# An antibody Fv against a YHS domain-containing protein

The binder covers a largely helical, acid-rich surface on a YHS domain-containing protein from Alphaproteobacteria. All binding outcomes here are predictions drawn from computed complexes, and neither structures nor affinities are measured.

Target sequence: MKLYVLITALLGLTLFTPSYAAADEKPIYTSWRNNIAVGGYDTVSFFVGTPQLGKSEFSAQYKGATWHFQTEANRDLFLANPTAFAPQYGGYCAWAIARGKLAKGSPKHWYVENGRLYLNFNDRIRDRWLADKESFIEMADERWPDILE

Starting Fv: VH: EVQLQESGPSLVKPSQTLSLTCSVTGDSVSSNRGSWIRKFPGNKLEYMGYINYNGSTSYHPSLKSRISITRDTSKNQHYLQLSSVTTEDTATYYCANRKEEYWGEGTLVTVSA VL: DIVLTQSPATLSVTPGDSVSLSCRASQSVDNFLHWYQQKSHESPRLLIKYASQSISGIPSRFSGSGSGTDFTLSINSVETEDFGMYFCQQRYDITKTFGGGTKLEIK

In silico complex, binder last:
């Protein structure tokens, strides 16, 4: 069960502990400040080997998050088959999912294999993940998406 | 209500390919993992492998050279093929989905000369 | 390969007894350990996932505990419908090995 803390503050501000609700974690990782997937990178661009920032003028909604693309063509490719281009595990850190935890995945620490995009938290974690990736993928596939509950 | 049913031959000769079908109702093979498990005489269970919702497969290493798991999303079915069978492949074969939350009834396959 | 050793092989009890079934892994499987029940002439049924997570529709008298190498399935106040085989399964690696099973039978 996830808890939401409401914070009480002095001088007319109220500080509350968040109450835990029986709500799932977000299926797509986005920072708490915005609802933009993959840090605003064009997720299609990873598959051609040149990750590029998207533009807000070429956007889509998918699984509760906003996705940006560098071109209208890339947005249309994504919309035609989102599962082909979206990162595995919602863009959460692939190593962390395998270990039973949710952590941010960074578009700067990416890897594509067999038509699947993976994100990790940093280079050290990605290298650790790469060193035994078949095992970590199997472990993460066992936990995803159940880990969101 | 999710239901799974195995179908296929109950008798296969050594060196042939065992082919089984899992028919799924109440759930979609394109949304959930489809898997195969077998139970040998003597109550030994073996996880054979799966096809994931995205079409990727994972196979037990001892079977990797002989196994193929495929699916037809329009028929809502997934399939097991096990080539070059021997009498040691005699078992009850189960299909399952949602990471084994739901199981078929199982089908006994005997491999006999 | 990861080997799962279940003990005891057979457990004879009277309805109303509380019991514990053991599963030991030859190496750590973290919490990637599931429990199944298989009654005579039925397919296996998932009871517990990830060592201790409950499954909707499974009676609350079933619970699991443990991590690493030592795991326990507990049944509080065994009922007549609980007799049958119980299997643990590791899902830590691709082999997804099952234990040899424990038979729970009426005394």
């Amino acid at each position: 069960m996830k808890l939401y803390v409401l914070i009480t503050a002095l001088l007319g501000l109220t500080l509350f502990t968040p109450s835990y609700a029986a709500a799932d974690e977000k299926p797509i990782y986005t920072s708490w400040r915005n609802n933009i997937a993959v840090g605003g990178y064009d997720t299609v661009s990873f598959f051609v080997g040149t990750p590029q920032l998207g533009k807000s003028e070429f956007s889509a909604q998918y699984k509760g998050a906003t996705w940006h693309f560098q071109t209208e063509a890339n947005r249309d490719l994504f919309l035609a088959n989102p599962t082909a281009f979206a990162p595995q595990y919602g863009g959460y850190c692939a190593w962390a999912i395998a270990r039973g935890k949710l952590a941010k995945g960074s578009p700067k620490h990416w890897y594509v294999e067999n038509g699947r995009l993976y994100l990790n938290f940093n280079d050290r974690i990605r290298d650790r993940w790469l060193a035994d990736k078949e095992s970590f993928i199997e472990m993460a596939d066992e936990r995803w998406p159940d880990i969101l509950e | 209500e999710v239901q799974l049913q195995e179908s296929g031959p109950s008798l296969v000769k050594p060196s042939q390919t065992l082919s089984l079908t899992c028919s799924v109702t109440g759930d979609s093979v394109s949304s959930n993992r489809g898997s195969w498990i077998r139970k040998f005489p003597g109550n030994k269970l073996e996880y054979m492998g799966y096809i994931n919702y995205n079409g990727s497969t994972s196979y037990h290493p001892s079977l990797k050279s002989r196994i193929s798991i495929t699916r037809d999303t329009s028929k809502n079915q997934h399939y097991l093929q096990l080539s070059s069978v021997t009498t040691e492949d005699t078992a009850t074969y189960y299909c399952a989905n949602r990471k084994e939350e739901y199981w078929g009834e199982g089908t006994l396959v005997t491999v006999s000369a | 390969d990861i080997v799962l050793t279940q003990s005891p092989a057979t457990l004879s009890v009277t309805p109303g007894d509380s019991v514990s079934l053991s599963c030991r892994a030859s190496q750590s499987v973290d919490n990637f350990l599931h429990w199944y029940q298989q009654k005579s002439h039925e397919s296996p049924r998932l009871l517990i996932k990830y060592a201790s997570q409950s499954i909707s529709g499974i009676p609350s008298r079933f619970s699991g505990s443990g991590s690493g190498t030592d795991f326990t399935l507990s049944i509080n106040s065994v009922e007549t419908e609980d007799f049958g085989m119980y299997f643990c399964q590791q899902r830590y690696d691709i082999t997804k090995t099952f234990g040899g099973g424990t038979k729970l039978e009426i005394k």

Binder residues carry HC (heavy chain) or LC (light chain), and unprefixed residues belong to the target. Numbering runs sequentially along each chain.

The covered surface centres on Glu138, Met139, Asp141, Glu142, Arg143, Trp144 and Asp146, with Arg99 and Arg116 at its margins. Each mutant is built on and compared with the reference, the best design so far.

## The CDR3 loops and the acidic helix

Q: Imagine a mutant differing from the starting design only by LC R91W. How would its predicted affinity compare?

A: It is predicted to be far lower. LC Arg91 lies against Glu142 and forms a salt bridge with it, whereas the mutant has no reliable pose. Tryptophan adds bulk and removes the positive charge, probably leaving that carboxylate less well compensated.

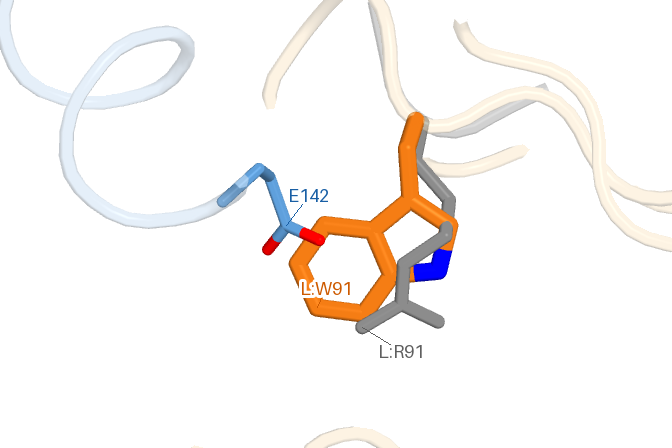
LC R91W beside Glu142, with the old side chain gray, the new one orange and target residues blue. In every panel, a dashed line is a polar contact in that particular model; the discussion ignores those that don't recur across predictions.

Q: Would ordering LC Y92K with LC I94P give a better binder?

A: Yes, the prediction is better, and this mutant becomes the reference. LC Lys92 rests on Met139 as the tyrosine did, while LC Pro94 settles against Glu138, which the isoleucine only grazed. HC Tyr53 gains a hydrogen bond to Trp144, and HC Lys99 replaces LC Lys49 as the salt-bridge partner of Asp146. Proline may stiffen the loop and lysine may suit the acidic surroundings, but their contributions cannot be separated.

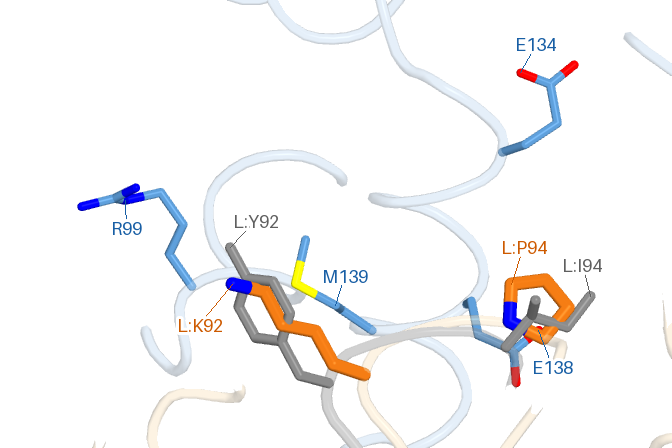
LC Y92K and LC I94P with Arg99, Glu134, Glu138 and Met139.

Q: Does HC K99Y with LC D93Y strengthen the binder's hold?

A: No, predicted binding is much weaker, with no dependable pose. HC Lys99 hydrogen-bonds to the backbone of Asp141, Glu142 and Trp144 and pairs with Asp146, a network that tyrosine is unlikely to reproduce. LC Asp93 only brushes Glu138, but either change could be responsible.

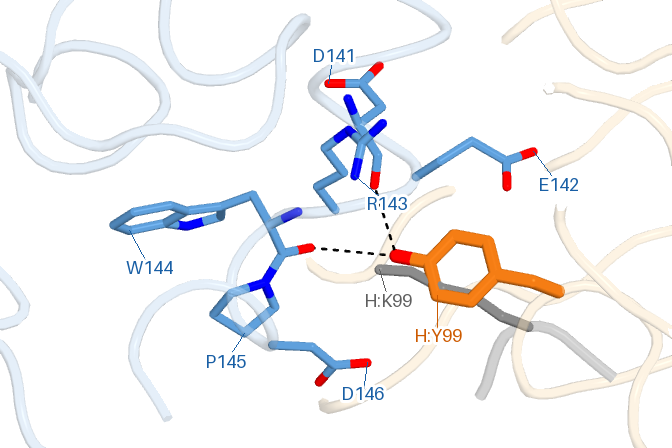
HC K99Y beside the stretch from Asp141 to Asp146.

Q: How would affinity compare with LC D93N alone?

A: The predicted affinity is far lower, and no convincing pose emerges. The faint contact of LC Asp93 with Glu138 does not explain this. Its carboxylate may help organize the binder's own loop.

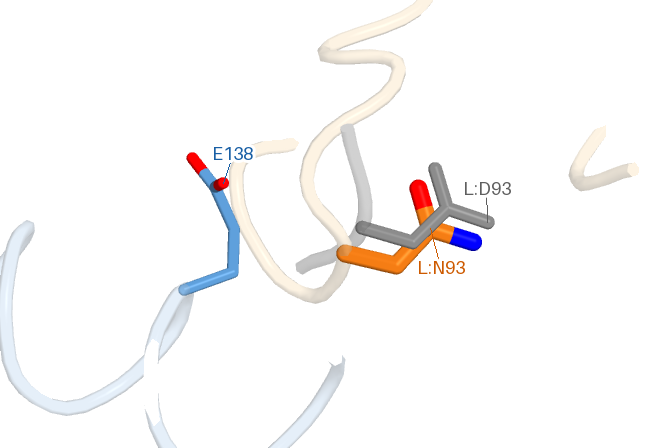
LC D93N near Glu138.

Q: Would HC S31A plus HC K99S be an improvement?

A: No, this is predicted to be a much worse binder, lacking a trustworthy pose. HC Ser31 has no steady target contact, while serine at HC 99 is short and uncharged. Losing the lysine's network is the likelier cause, although the changes are not tested apart.

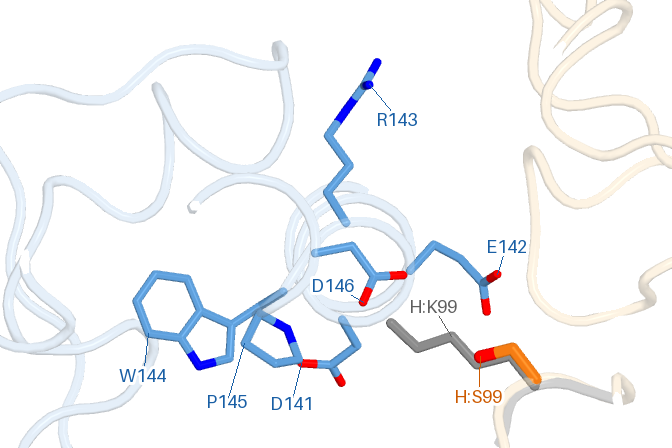
HC K99S with Asp141, Glu142, Trp144 and Asp146.

## CDR-H2 and the neighbouring Glu142 site

Q: Does HC Y50L tighten binding?

A: No, predicted binding weakens. HC Tyr50 lies against Glu138 and hydrogen-bonds to it and to Asp141. Leucine, with no hydroxyl, merely skims Glu142. The pose shifts, and new contacts from HC Arg33 and HC Ser58 apparently cannot offset the losses, which include the bond from HC Asn54 to Gln88.

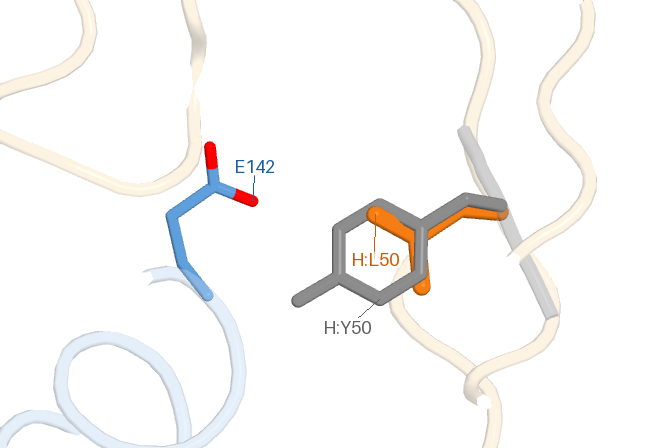
HC Y50L near Glu142.

Q: Suppose the only change is HC N54R. What happens to affinity?

A: It is predicted to fall sharply, with no reliable pose. In the reference, HC Asn54 hydrogen-bonds to Gln88. A long, positive arginine may crowd this spot or be repelled by nearby Arg116.

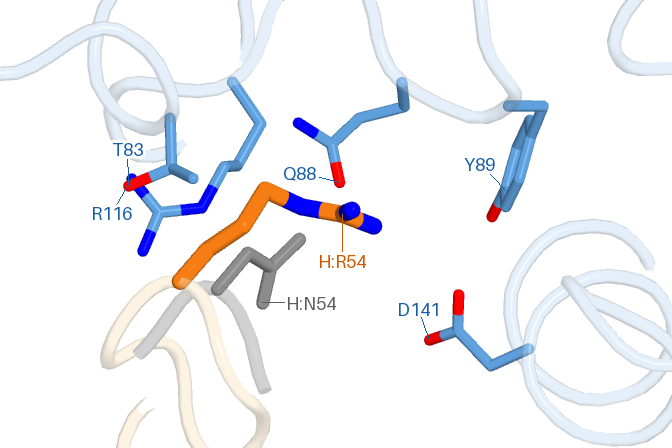
HC N54R with Thr83, Gln88, Tyr89, Arg116 and Asp141.

Q: Would LC R91Y give a better binder?

A: No, a far worse one is predicted, and its placement is uncertain. Tyrosine can donate a hydrogen bond but cannot replace the salt bridge to Glu142. Two aromatics now give the same outcome, suggesting that this site needs arginine's charge or slender shape.

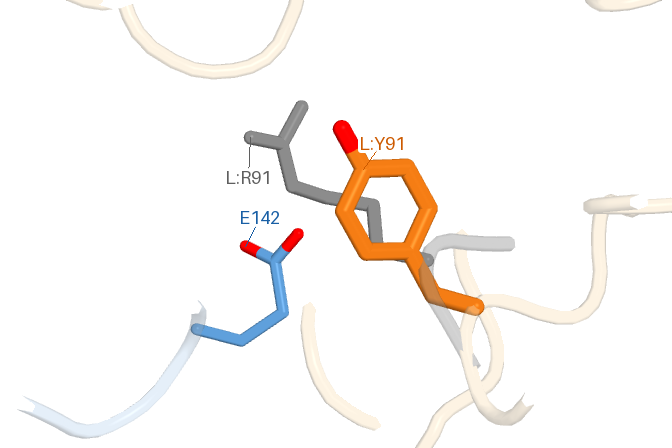
LC R91Y beside Glu142.

Q: Does HC Y53D strengthen the interaction?

A: No, modelled binding is weaker. HC Tyr53 packs against Trp144 and hydrogen-bonds to it, while aspartate keeps no steady contact. The pose moves, and LC Phe32 loses touch with Met139 and Glu142. The ring seems to steady the whole binder, and added negative charge may also suit this surface poorly.

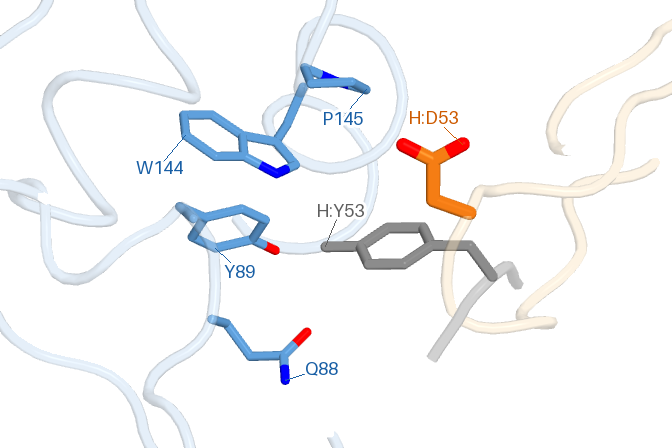
HC Y53D with Gln88, Tyr89, Trp144 and Pro145.

## CDR-L1 and the loops flanking the helix

Q: How would a mutant carrying HC S58N and LC F32W compare?

A: Its predicted affinity is much lower, without a credible pose. HC Ser58 hydrogen-bonds to Glu138, and LC Phe32 sits against Met139, Glu142 and Arg143. Tryptophan may be too large there, but the asparagine could also contribute.

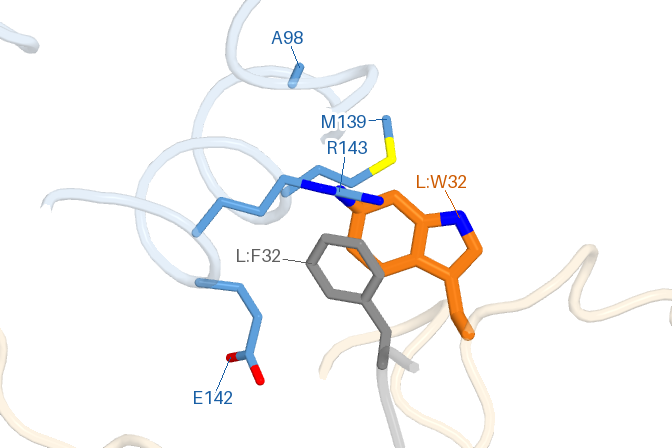
LC F32W with Ala98, Met139, Glu142 and Arg143.

Q: Would HC K99P together with HC E101R be worth ordering?

A: No, the prediction is far worse. HC Pro99 touches Asp146 but makes none of the lysine's hydrogen bonds. HC Arg101, replacing a glutamate with no steady contact, reaches Asp24 and the backbone of Glu149. In the shifted pose, HC Tyr50, HC Tyr53 and HC Asn54 all lose hydrogen bonds. The new peripheral salt bridge seems a poor exchange for the central network.

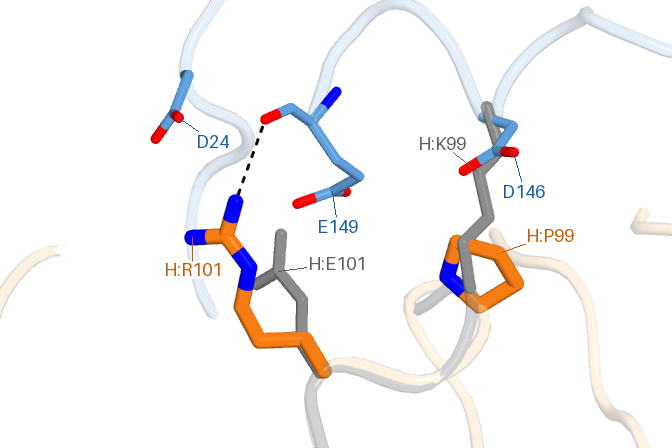
HC K99P and HC E101R with Asp24, Asp146 and Glu149.

Q: Does HC R33S with LC D93S improve the grip?

A: No, predicted binding is far weaker, and no pose is dependable. HC Arg33 pairs with Glu142 and bonds to the Asp141 backbone, both probably beyond serine's reach. However, a change at LC 93 is already enough for a large predicted loss, so the arginine's share is unknown.

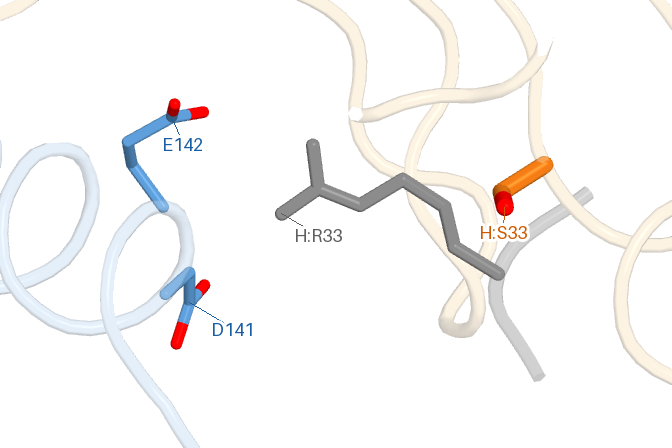
HC R33S with Asp141 and Glu142.

Q: What would LC N31W and LC P94R do to affinity?

A: Predicted affinity is lower. LC Asn31 only grazes Arg143 in the reference, whereas the tryptophan rests on Gly100. LC Arg94 trades proline's packing on Glu138 for a salt bridge. Both look attractive locally, but the pose shifts, HC Tyr50 loses its bond to Glu138, and HC Tyr53 leaves Trp144. These losses may outweigh the gains, and neither change can be singled out.

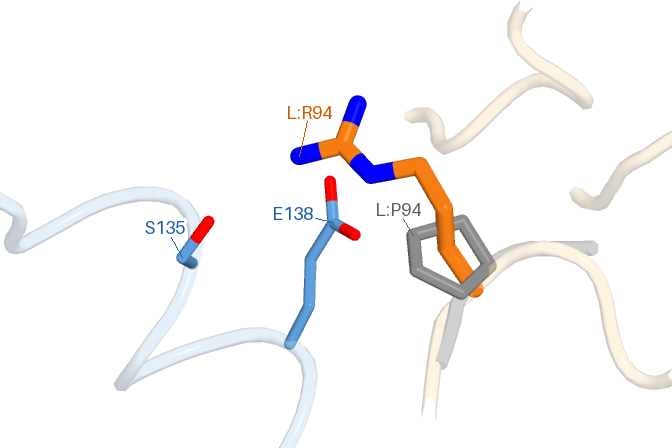
LC P94R with Ser135 and Glu138.

Q: Would HC S58M make a better binder?

A: No, it is predicted to be about equivalent, so the reference stays. Methionine gives up serine's hydrogen bond and scarcely meets Glu138. LC Pro94 also loses its packing there, and HC Lys99 its salt bridge to Asp146. These contacts appear dispensable in this setting.

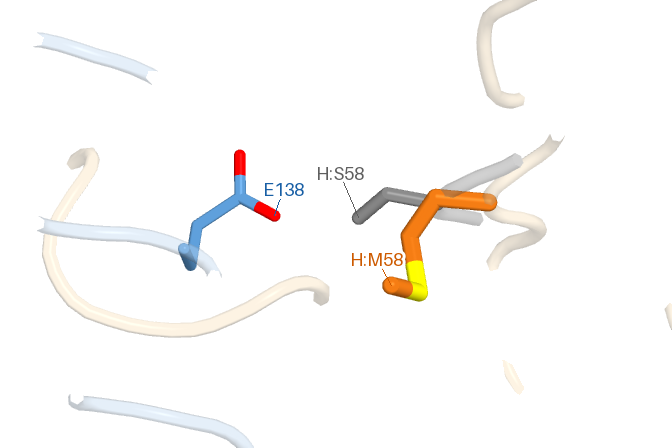
HC S58M near Glu138.

Q: Does LC F32L strengthen the hold on the target?

A: Yes, predicted binding is stronger, and this mutant becomes the reference. Leucine keeps the packing on Met139 and Arg143 but gives up Glu142. LC Tyr50 gains packing on Arg143 and a hydrogen bond to Asp146, and LC Lys49 regains its salt bridge there, although HC Tyr53 loses its hydrogen bond to Trp144. The smaller side chain may let the light chain seat more closely.

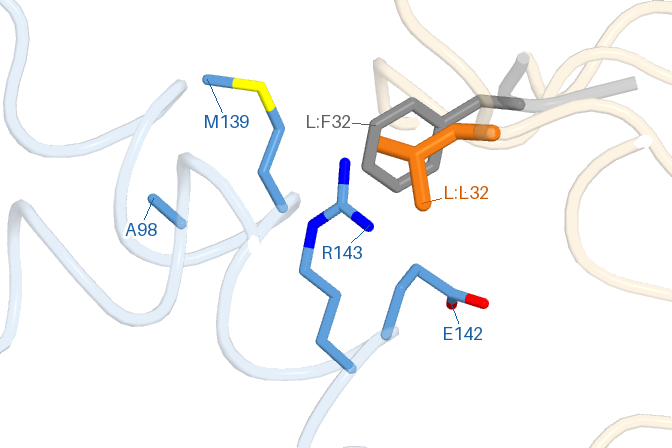
LC F32L with Ala98, Met139, Glu142 and Arg143.

## The whole interface

The best design carries LC F32L, LC Y92K and LC I94P. It is predicted to bind far better than the starting design, with moderate confidence in the modelled interface.

Final Fv: VH: EVQLQESGPSLVKPSQTLSLTCSVTGDSVSSNRGSWIRKFPGNKLEYMGYINYNGSTSYHPSLKSRISITRDTSKNQHYLQLSSVTTEDTATYYCANRKEEYWGEGTLVTVSA VL: DIVLTQSPATLSVTPGDSVSLSCRASQSVDNLLHWYQQKSHESPRLLIKYASQSISGIPSRFSGSGSGTDFTLSINSVETEDFGMYFCQQRKDPTKTFGGGTKLEIK

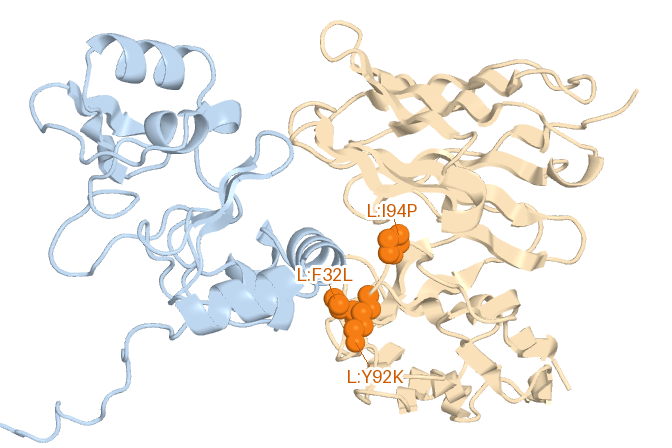
The final complex, with the target pale blue, the binder pale orange and the changed side chains as orange spheres.

The predictions favor positive side chains around the acidic helix. HC Arg33, LC Arg91 and LC Lys96 converge on Glu142, with LC Lys96 also pairing with Glu138, while HC Lys99 binds the adjoining backbone. Of these, only LC Arg91 is tested alone, and every replacement of HC Lys99 comes with another change.

Around that centre, they favor leucine at LC 32 against Met139 and Arg143, the pair LC Lys92 and LC Pro94, tyrosine at HC 53 against Trp144, and asparagine at HC 54 near Gln88. Untested contacts from LC Lys49 and LC Tyr50 to Asp146, and from LC Asp30 to Arg99, complete the edge. HC Tyr50 and LC Asp93 are worth keeping although neither is a prominent contact in the final model, whereas HC 58 accepts serine or methionine.

The predictions disfavor aromatics at LC 91, leucine at HC 50, aspartate at HC 53, arginine at HC 54, and new salt bridges that come at the cost of the established pose.